Client: What is the starting design, and how does it sit on the target, a bacterial carrier domain-containing protein?

The target sequence: MISDKLKKSILKTLELEDWDIRDETTADQIPGWDSLNHVRVIMDVEKAYSVRLKGLEILKLKNIGELQRLVDSKHG

The starting antibody Fv: VH: QVQLQESGPGLVKPSQTLSLTCSFSGFSLSTSGEGVGWIRQPSGKGLEWLAHINSKDKKSYNPSLKSRLTISKDTSKNQVSLKITSVTAADTAVYFCAHVILPGWLPLYWGQGTLVTVSS VL: DIQMTQSTSSLSASVGDRVTITCRASQSVHLVLNWYQQKPGKAVKLLIYYARYLNSGVPSRFSGSGSGTDYTLTISSLQQEDFATYFCQQTVRLPLTFGQGTKLEIK

The predicted pose of the binder on its target:
């Protein structure tokens, strides 16, 4: 389940008004998610959740649901 | 474990076509976000990106070489191929394939490289 | 195309030294910059990605910093196994481009 907090962070970074983001949604399915914005999304999520994500954790993510679970695990 | 291995002819004559194969394990090109890229390094020189193919068969080429490059994949065999036509001595290099993670275009795991020499 | 320049082609240092390797881009790469280690006969190894994230298995003595056009790789206390060639790379824009490399040699 994608939280409103995570969805708003992603949409704000990508300058999207709305988009259907689900657990299975991959980055390539979301408009504007190029390499520059990939880095920005990661950094904005770290800021929004006050967490530091590790390299392997970021690289193993397959979809937005896994990103949500990862940030949830840091507040755990 | 992600592993990649390049194979190629070793020696190619000028004007011929260079064919390279990357065989890999530990990931599949049927999975979104996965891709394979080719990078080369002439002796004593820097690295040059050549081409990339992703799980959706989207192909990207270095524009300076695009007219001579063809990349393709065989997902069932876990293989990616690169062809370079009309080779010259300038194509002599070590050729690497790499596991390139999208959307960040990150060459995370590399093969050990294969030397190709273009000589008469 | 974005050109990546490593102005120093070779560095001599001793075990225990603090070493800094620099990389300059011809235009801003917005932290979308990676660092690699290359040793003869070995696969190229990703050290740092997106300017500052340490790849899994890379010792904490490696760090990356910088912004805009200017980036650095730092080795805080050089070890025997760190003598290698180091490359920067941008992935903000195709074609992907690399610096020429900086060879780190034993003094």
């Amino acid at each position: 389940m994608i939280s409103d907090k995570l969805k708003k962070s992603i949409l704000k970074t990508l300058e999207l008004e709305d988009w259907d983001i689900r657990d299975e949604t991959t980055a390539d399915q979301i408009p504007g998610w190029d390499s520059l914005n990939h880095v920005r999304v990661i950094m904005d999520v770290e800021k929004a959740y006050s967490v530091r994500l590790k390299g392997l954790e970021i690289l193993k993510l397959k979809n937005i649901g896994e990103l949500q679970r990862l940030v949830d695990s840091k507040h755990g | 474990q992600v592993q990649l291995q390049e194979s190629g002819p070793g020696l190619v004559k000028p004007s011929q076509t260079l064919s390279l194969t990357c065989s890999f394990s530990g990931f599949s090109l049927s999975t979104s976000g996965e891709g394979v890229g080719w990078i080369r390094q002439p002796s004593g020189k820097g690295l040059e990106w050549l081409a990339h193919i992703n799980s959706k068969d989207k192909k990207s080429y270095n524009p300076s070489l695009k007219s001579r490059l063809t990349i393709s994949k065989d997902t069932s065999k876990n293989q990616v191929s690169l062809k370079i036509t009309s080779v010259t001595a300038a194509d002599t290099a070590v050729y690497f394939c790499a596991h390139v993670i999208l959307p960040g275009w990150l060459p995370l795991y590399w093969g050990q490289g294969t030397l190709v020499t273009v000589s008469s | 195309d974005i050109q990546m320049t490593q102005s120093t082609s070779s560095l001599s240092a001793s075990v225990g030294d603090r070493v800094t390797i620099t990389c300059r881009a011809s235009q801003s790469v917005h932290l979308v910059l990676n660092w690699y280690q290359q040793k003869p006969g070995k696969a190229v190894k990703l050290l740092i990605y997106y300017a500052r994230y340490l790849n899994s298995g890379v010792p904490s003595r490696f760090s990356g910093s910088g912004s805009g056009t200017d980036y650095t790789l730092t080795i805080s206390s050089l070890q025997q196994e760190d003598f290698a060639t180091y490359f920067c790379q941008q992935t903000v824009r195709l074609p992907l481009t690399f610096g020429q490399g900086t060879k780190l040699e034993i003094k």

Consultant: The structures are computed, and each mutation's effect is inferred from a model's assessment of the interface, with nothing measured. Numbering runs sequentially along each chain rather than following an antibody scheme.

VH Ser32 and Lys56 meet target Asp28 through a hydrogen bond and a salt bridge, respectively. In CDR-H3, Pro103 rests against target Trp33 and His38, while VH Leu106 and Leu108 reach target Leu59. The VL loops cover the target's helical stretch from Ser35 to Glu46, and VL framework Tyr49 lies over target Gly55 and Leu59.

Client: What does the first step, VH Pro103→Leu, do?

Consultant: It is predicted to weaken binding. Proline fits against target Trp33 and His38, and its ring restricts the CDR-H3 backbone. Leucine may spoil either the fit or the loop shape, but the variant cannot be placed reliably enough to tell.

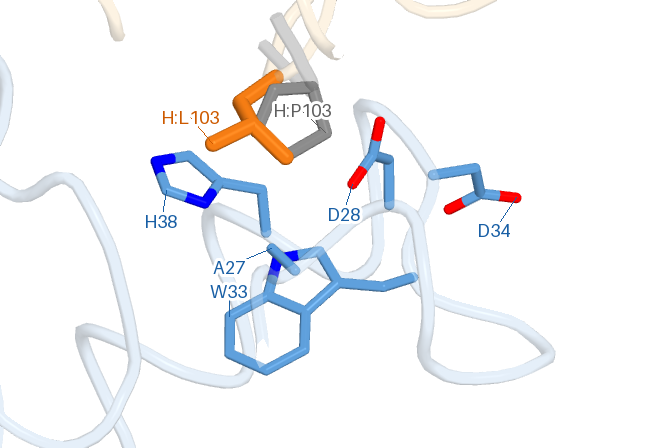
VH Pro103→Leu, with the old side chain gray, the new one orange, and target residues including Trp33 and His38 blue. The close-ups each come from a single predicted structure, whose polar contacts are dashed; the text follows the consensus of the predictions, so the two can differ.

Client: And VH Glu34→Met with VH Asn54→Asp?

Consultant: The pair is predicted to be neutral. Neither position holds a consistent target contact, before or after. Elsewhere, VL Tyr53 leaves target Ile42 and VL Val92 loses its backbone hydrogen bond to target Ser35, at no evident cost.

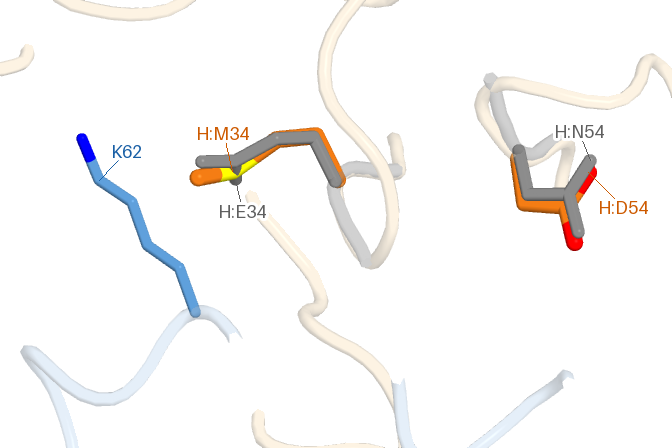
VH Glu34→Met and Asn54→Asp, shown with target Lys62.

Client: What about VL His30→Phe plus VL Arg52→Phe?

Consultant: By the model, that variant is less likely to bind. It replaces the histidine against target Leu36 and the arginine paired with target Glu46. Phenylalanine cannot form that salt bridge, a plausible cost, but the new arrangement is uncertain and either mutation could be responsible.

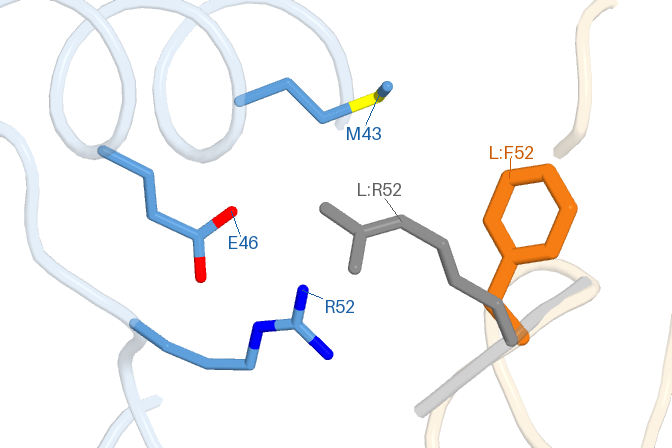
VL Arg52→Phe beside target Met43, Glu46 and Arg52.

Client: How do VL Tyr50→Thr and VL Val92→Ile fare?

Consultant: Predicted binding is about the same. Threonine keeps the tyrosine's contact with target Val39 but no longer reaches His38. Isoleucine still meets target Leu36, without the backbone hydrogen bond to Ser35. The pair seems tolerated but is not kept.

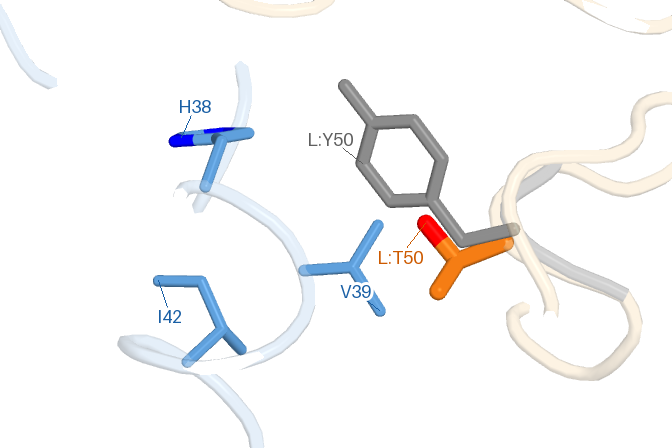
VL Tyr50→Thr with target His38, Val39 and Ile42.

Client: What happens with VH Glu34→Met alone?

Consultant: It is predicted to be neutral. Neither side chain engages the target steadily, which may be why removing the charge matters little. The backbone bond from VL Val92 to target Ser35 again disappears without apparent penalty.

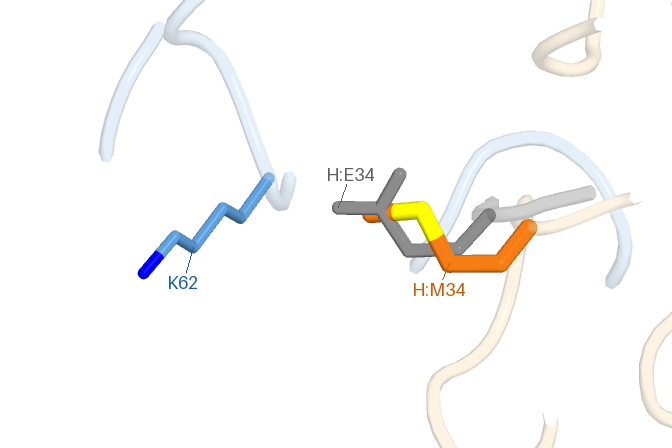
VH Glu34→Met, shown with target Lys62.

Client: And VH Pro103→Ala together with VH Trp105→Leu?

Consultant: Weaker binding is predicted, with no dependable placement. The tryptophan only grazes target Ser35, whereas the proline sits against target Trp33 and His38. Losing proline is therefore my suspicion, although this step does not separate the mutations.

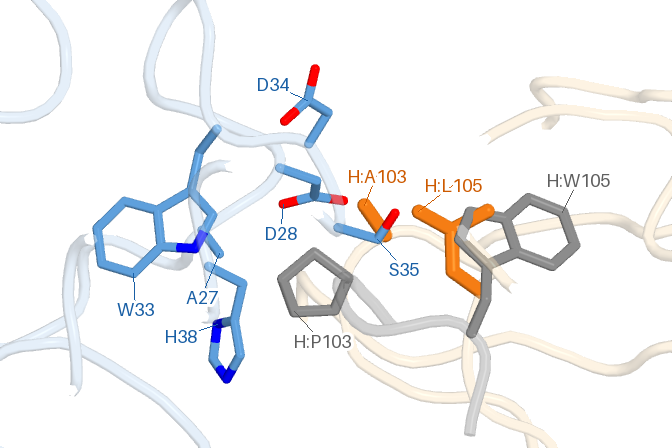
VH Pro103→Ala and Trp105→Leu near target Trp33, Ser35 and His38.

Client: What comes of VL Tyr50→Asn and VL Tyr53→Ile?

Consultant: Together they are predicted to be deleterious, so the starting design remains the parent sequence. There, VL Tyr50 covers target His38 and Val39, while VL Tyr53 touches target Ile42 and Ile58 and hydrogen-bonds to Glu46. The variant's contacts are unresolved, but smaller side chains probably cover less helix, and isoleucine has no hydroxyl to offer.

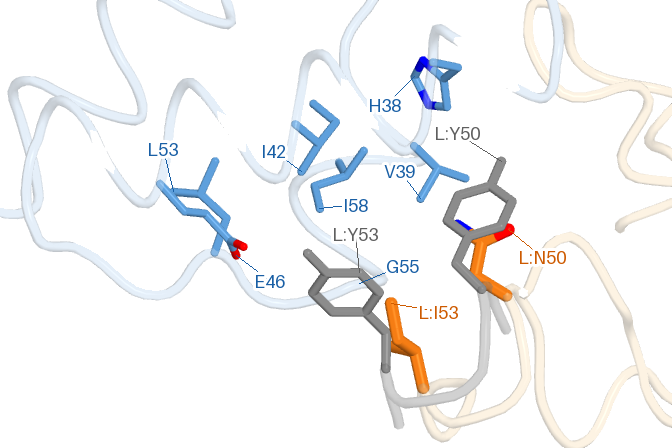
VL Tyr50→Asn and Tyr53→Ile with target His38, Val39, Ile42, Glu46 and Ile58.

Client: How about VH Ile101→Leu with VH Trp105→Ile?

Consultant: This variant is predicted to bind more tightly and becomes the parent sequence. VH Leu101 brushes target Leu59, where isoleucine has no steady contact. VH Ile105 settles against target Ser35, which tryptophan only skims, though VL Tyr53 leaves target Ile42. Shape may count for more than bulk here, but neither mutation earns the credit alone.

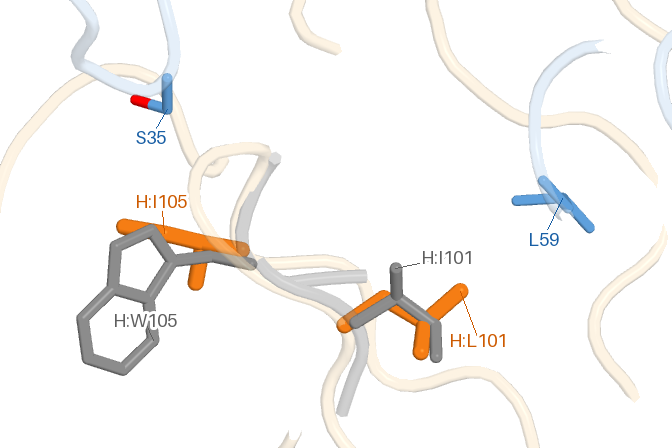
VH Ile101→Leu and Trp105→Ile with target Ser35 and Leu59.

Client: What does VL Leu54→Phe do?

Consultant: It is predicted to be strongly beneficial and is carried forward. Leucine has only glancing contact with target Gly55, and phenylalanine with Gly55 and Leu56. VL Tyr53 regains target Ile42, while VH Pro103 loses target His38 and VH Leu108 loses target Leu59. These contacts do not explain so large a gain.

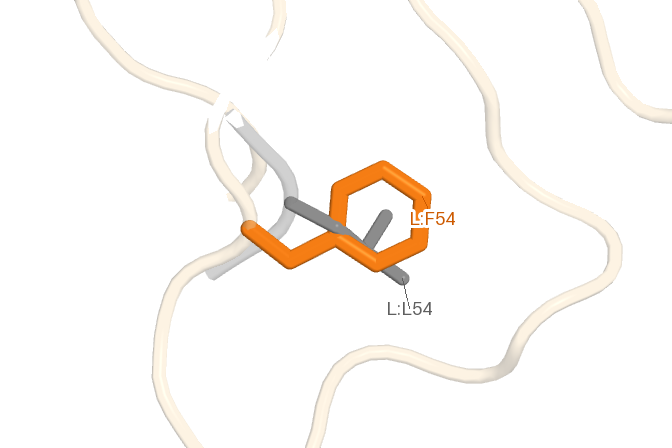
VL Leu54→Phe, with no target residue near enough to draw.

Client: And VL His30→Glu with VL Thr91→Leu?

Consultant: Much weaker binding is predicted. VL Glu30 keeps target Leu36 and adds a salt bridge to Arg40, and VL Leu91 retains the backbone bond to target Ser35. On VH, Pro103 and Leu108 recover target His38 and Leu59. However, VH Ser32 loses its hydrogen bond to target Asp28, and target Ser35 loses both its backbone bond with VH Pro103 and its contact with VH Ile105. Those losses may outweigh an attractive new charge pair.

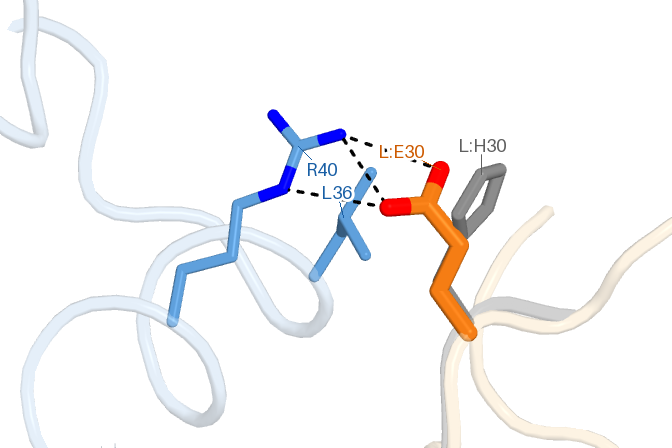
VL His30→Glu beside target Leu36 and Arg40.

Client: What about VH Ser32→Lys and VL Arg52→Tyr?

Consultant: By the model, this variant is far less likely to bind, and its position on the target is unclear. In the parent sequence, the serine hydrogen-bonds to target Thr26 and Asp28, while the arginine lies against target Met43 and pairs with Glu46. Lysine may be too long despite its suitable charge, and tyrosine cannot replace the salt bridge.

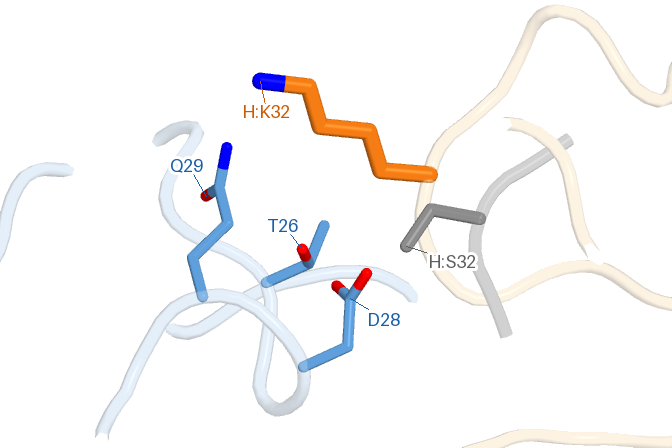
VH Ser32→Lys with target Thr26, Asp28 and Gln29.

Client: How does VH Gly33→Tyr with VH Pro103→Arg turn out?

Consultant: It is predicted to be strongly deleterious, with no trustworthy bound arrangement. The glycine has no regular target contact, but the proline now touches target Ala27 and Trp33 and bonds backbone to backbone with Ser35. Either bulky replacement could crowd the site or distort its loop.

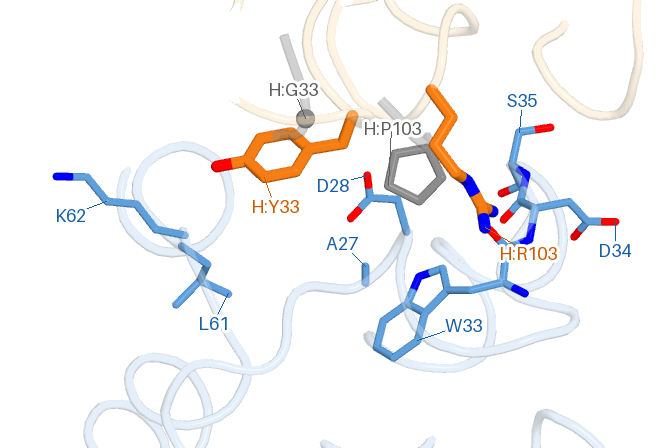
VH Gly33→Tyr and Pro103→Arg laid onto the parent sequence's pose, with target residues including Ala27, Trp33 and Ser35.

Client: And VL Tyr49→Phe with VL Ser56→Trp?

Consultant: Much tighter binding is predicted, and both join the parent sequence. VL Phe49 gives up the hydrogen bond to target Gly55's backbone, but keeps contact with Gly55 and Leu59 and adds Ile58. VL Trp56 lies against target Leu56, which serine hardly reaches. VH Leu108 regains target Leu59, while VL Tyr53 loses target Ile42. Fuller coverage of the nonpolar patch plausibly explains the pair's gain.

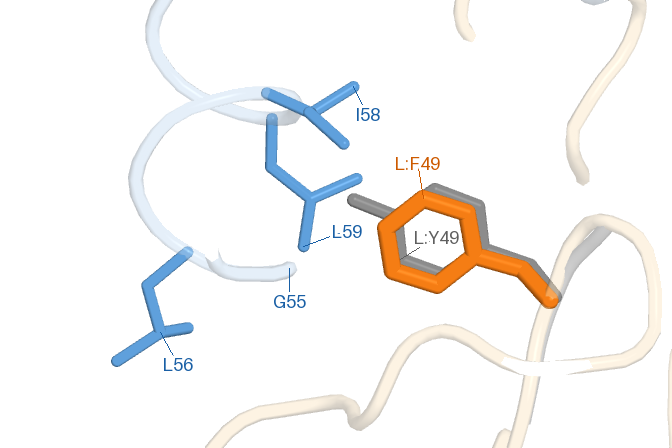
VL Tyr49→Phe with target Gly55, Leu56, Ile58 and Leu59.

Client: What does VH Ile105→Pro do?

Consultant: The variant is predicted to bind more weakly. Isoleucine rests on target Ser35, whereas proline makes no lasting contact, so the lost packing or a constrained backbone may be the cost.

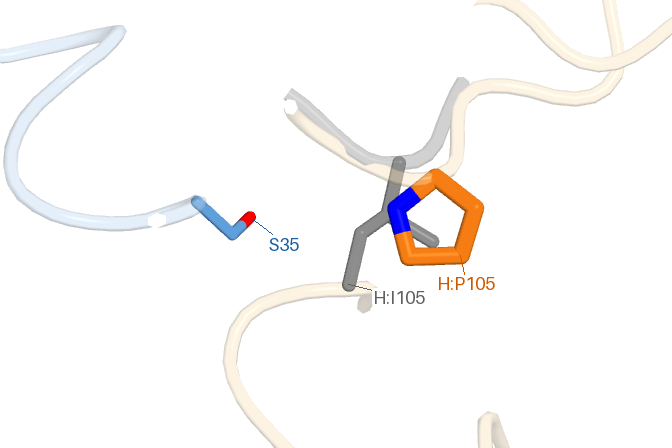
VH Ile105→Pro beside target Ser35.

Client: And VH Ser32→Leu with VL Arg52→Gln?

Consultant: This step is predicted to be deleterious. Leucine loses serine's hydrogen bond to target Asp28 and merely brushes that loop. Glutamine keeps target Met43 and hydrogen-bonds to the target's own Arg52, but forfeits the salt bridge to target Glu46. The new bond apparently does not compensate.

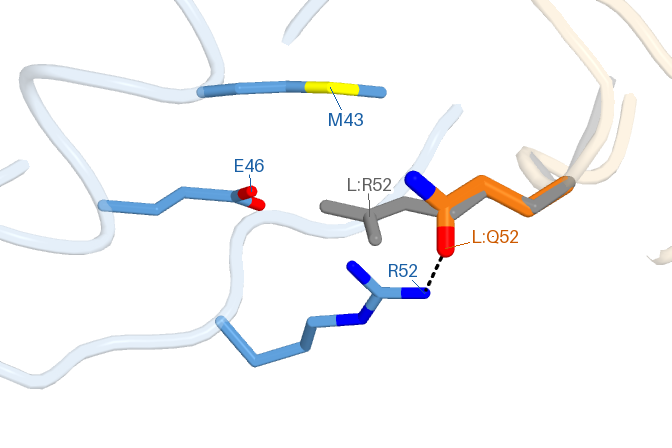
VL Arg52→Gln with target Met43, Glu46 and Arg52.

Client: Which design comes out best overall?

Consultant: The one carrying VH Ile101→Leu and Trp105→Ile with VL Tyr49→Phe, Leu54→Phe and Ser56→Trp. It is predicted to bind much more tightly than the start, with a confidently modelled interface.

Its sequence: VH: QVQLQESGPGLVKPSQTLSLTCSFSGFSLSTSGEGVGWIRQPSGKGLEWLAHINSKDKKSYNPSLKSRLTISKDTSKNQVSLKITSVTAADTAVYFCAHVLLPGILPLYWGQGTLVTVSS VL: DIQMTQSTSSLSASVGDRVTITCRASQSVHLVLNWYQQKPGKAVKLLIFYARYFNWGVPSRFSGSGSGTDYTLTISSLQQEDFATYFCQQTVRLPLTFGQGTKLEIK

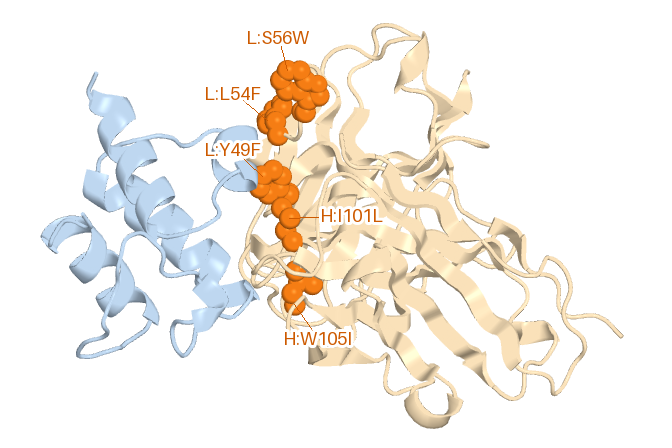
The final complex, with the target pale blue, the binder pale orange, and side chains that differ from the start as orange spheres.

Client: So what does this target want from a binder?

Consultant: The predictions favor nonpolar coverage of target Leu56, Ile58 and Leu59, supplied by aromatic VL Phe49 and Trp56 and aliphatic VH Leu101 and Leu108. They also favor VL Phe54, for unclear reasons. Around target Trp33 and Ser35, they prefer proline at VH 103 and isoleucine at VH 105.

The target's acidic residues appear to want polar partners: small VH Ser32 and positive VH Lys56 for Asp28, and positive VL Arg52 and hydroxyl-bearing VL Tyr53 for Glu46. That reading rests on contacts and paired mutations, and VH Lys56 is never varied.

The predictions argue against replacing VH Pro103, putting proline at VH 105, stripping those polar partners, or adding a salt bridge at the expense of established contacts.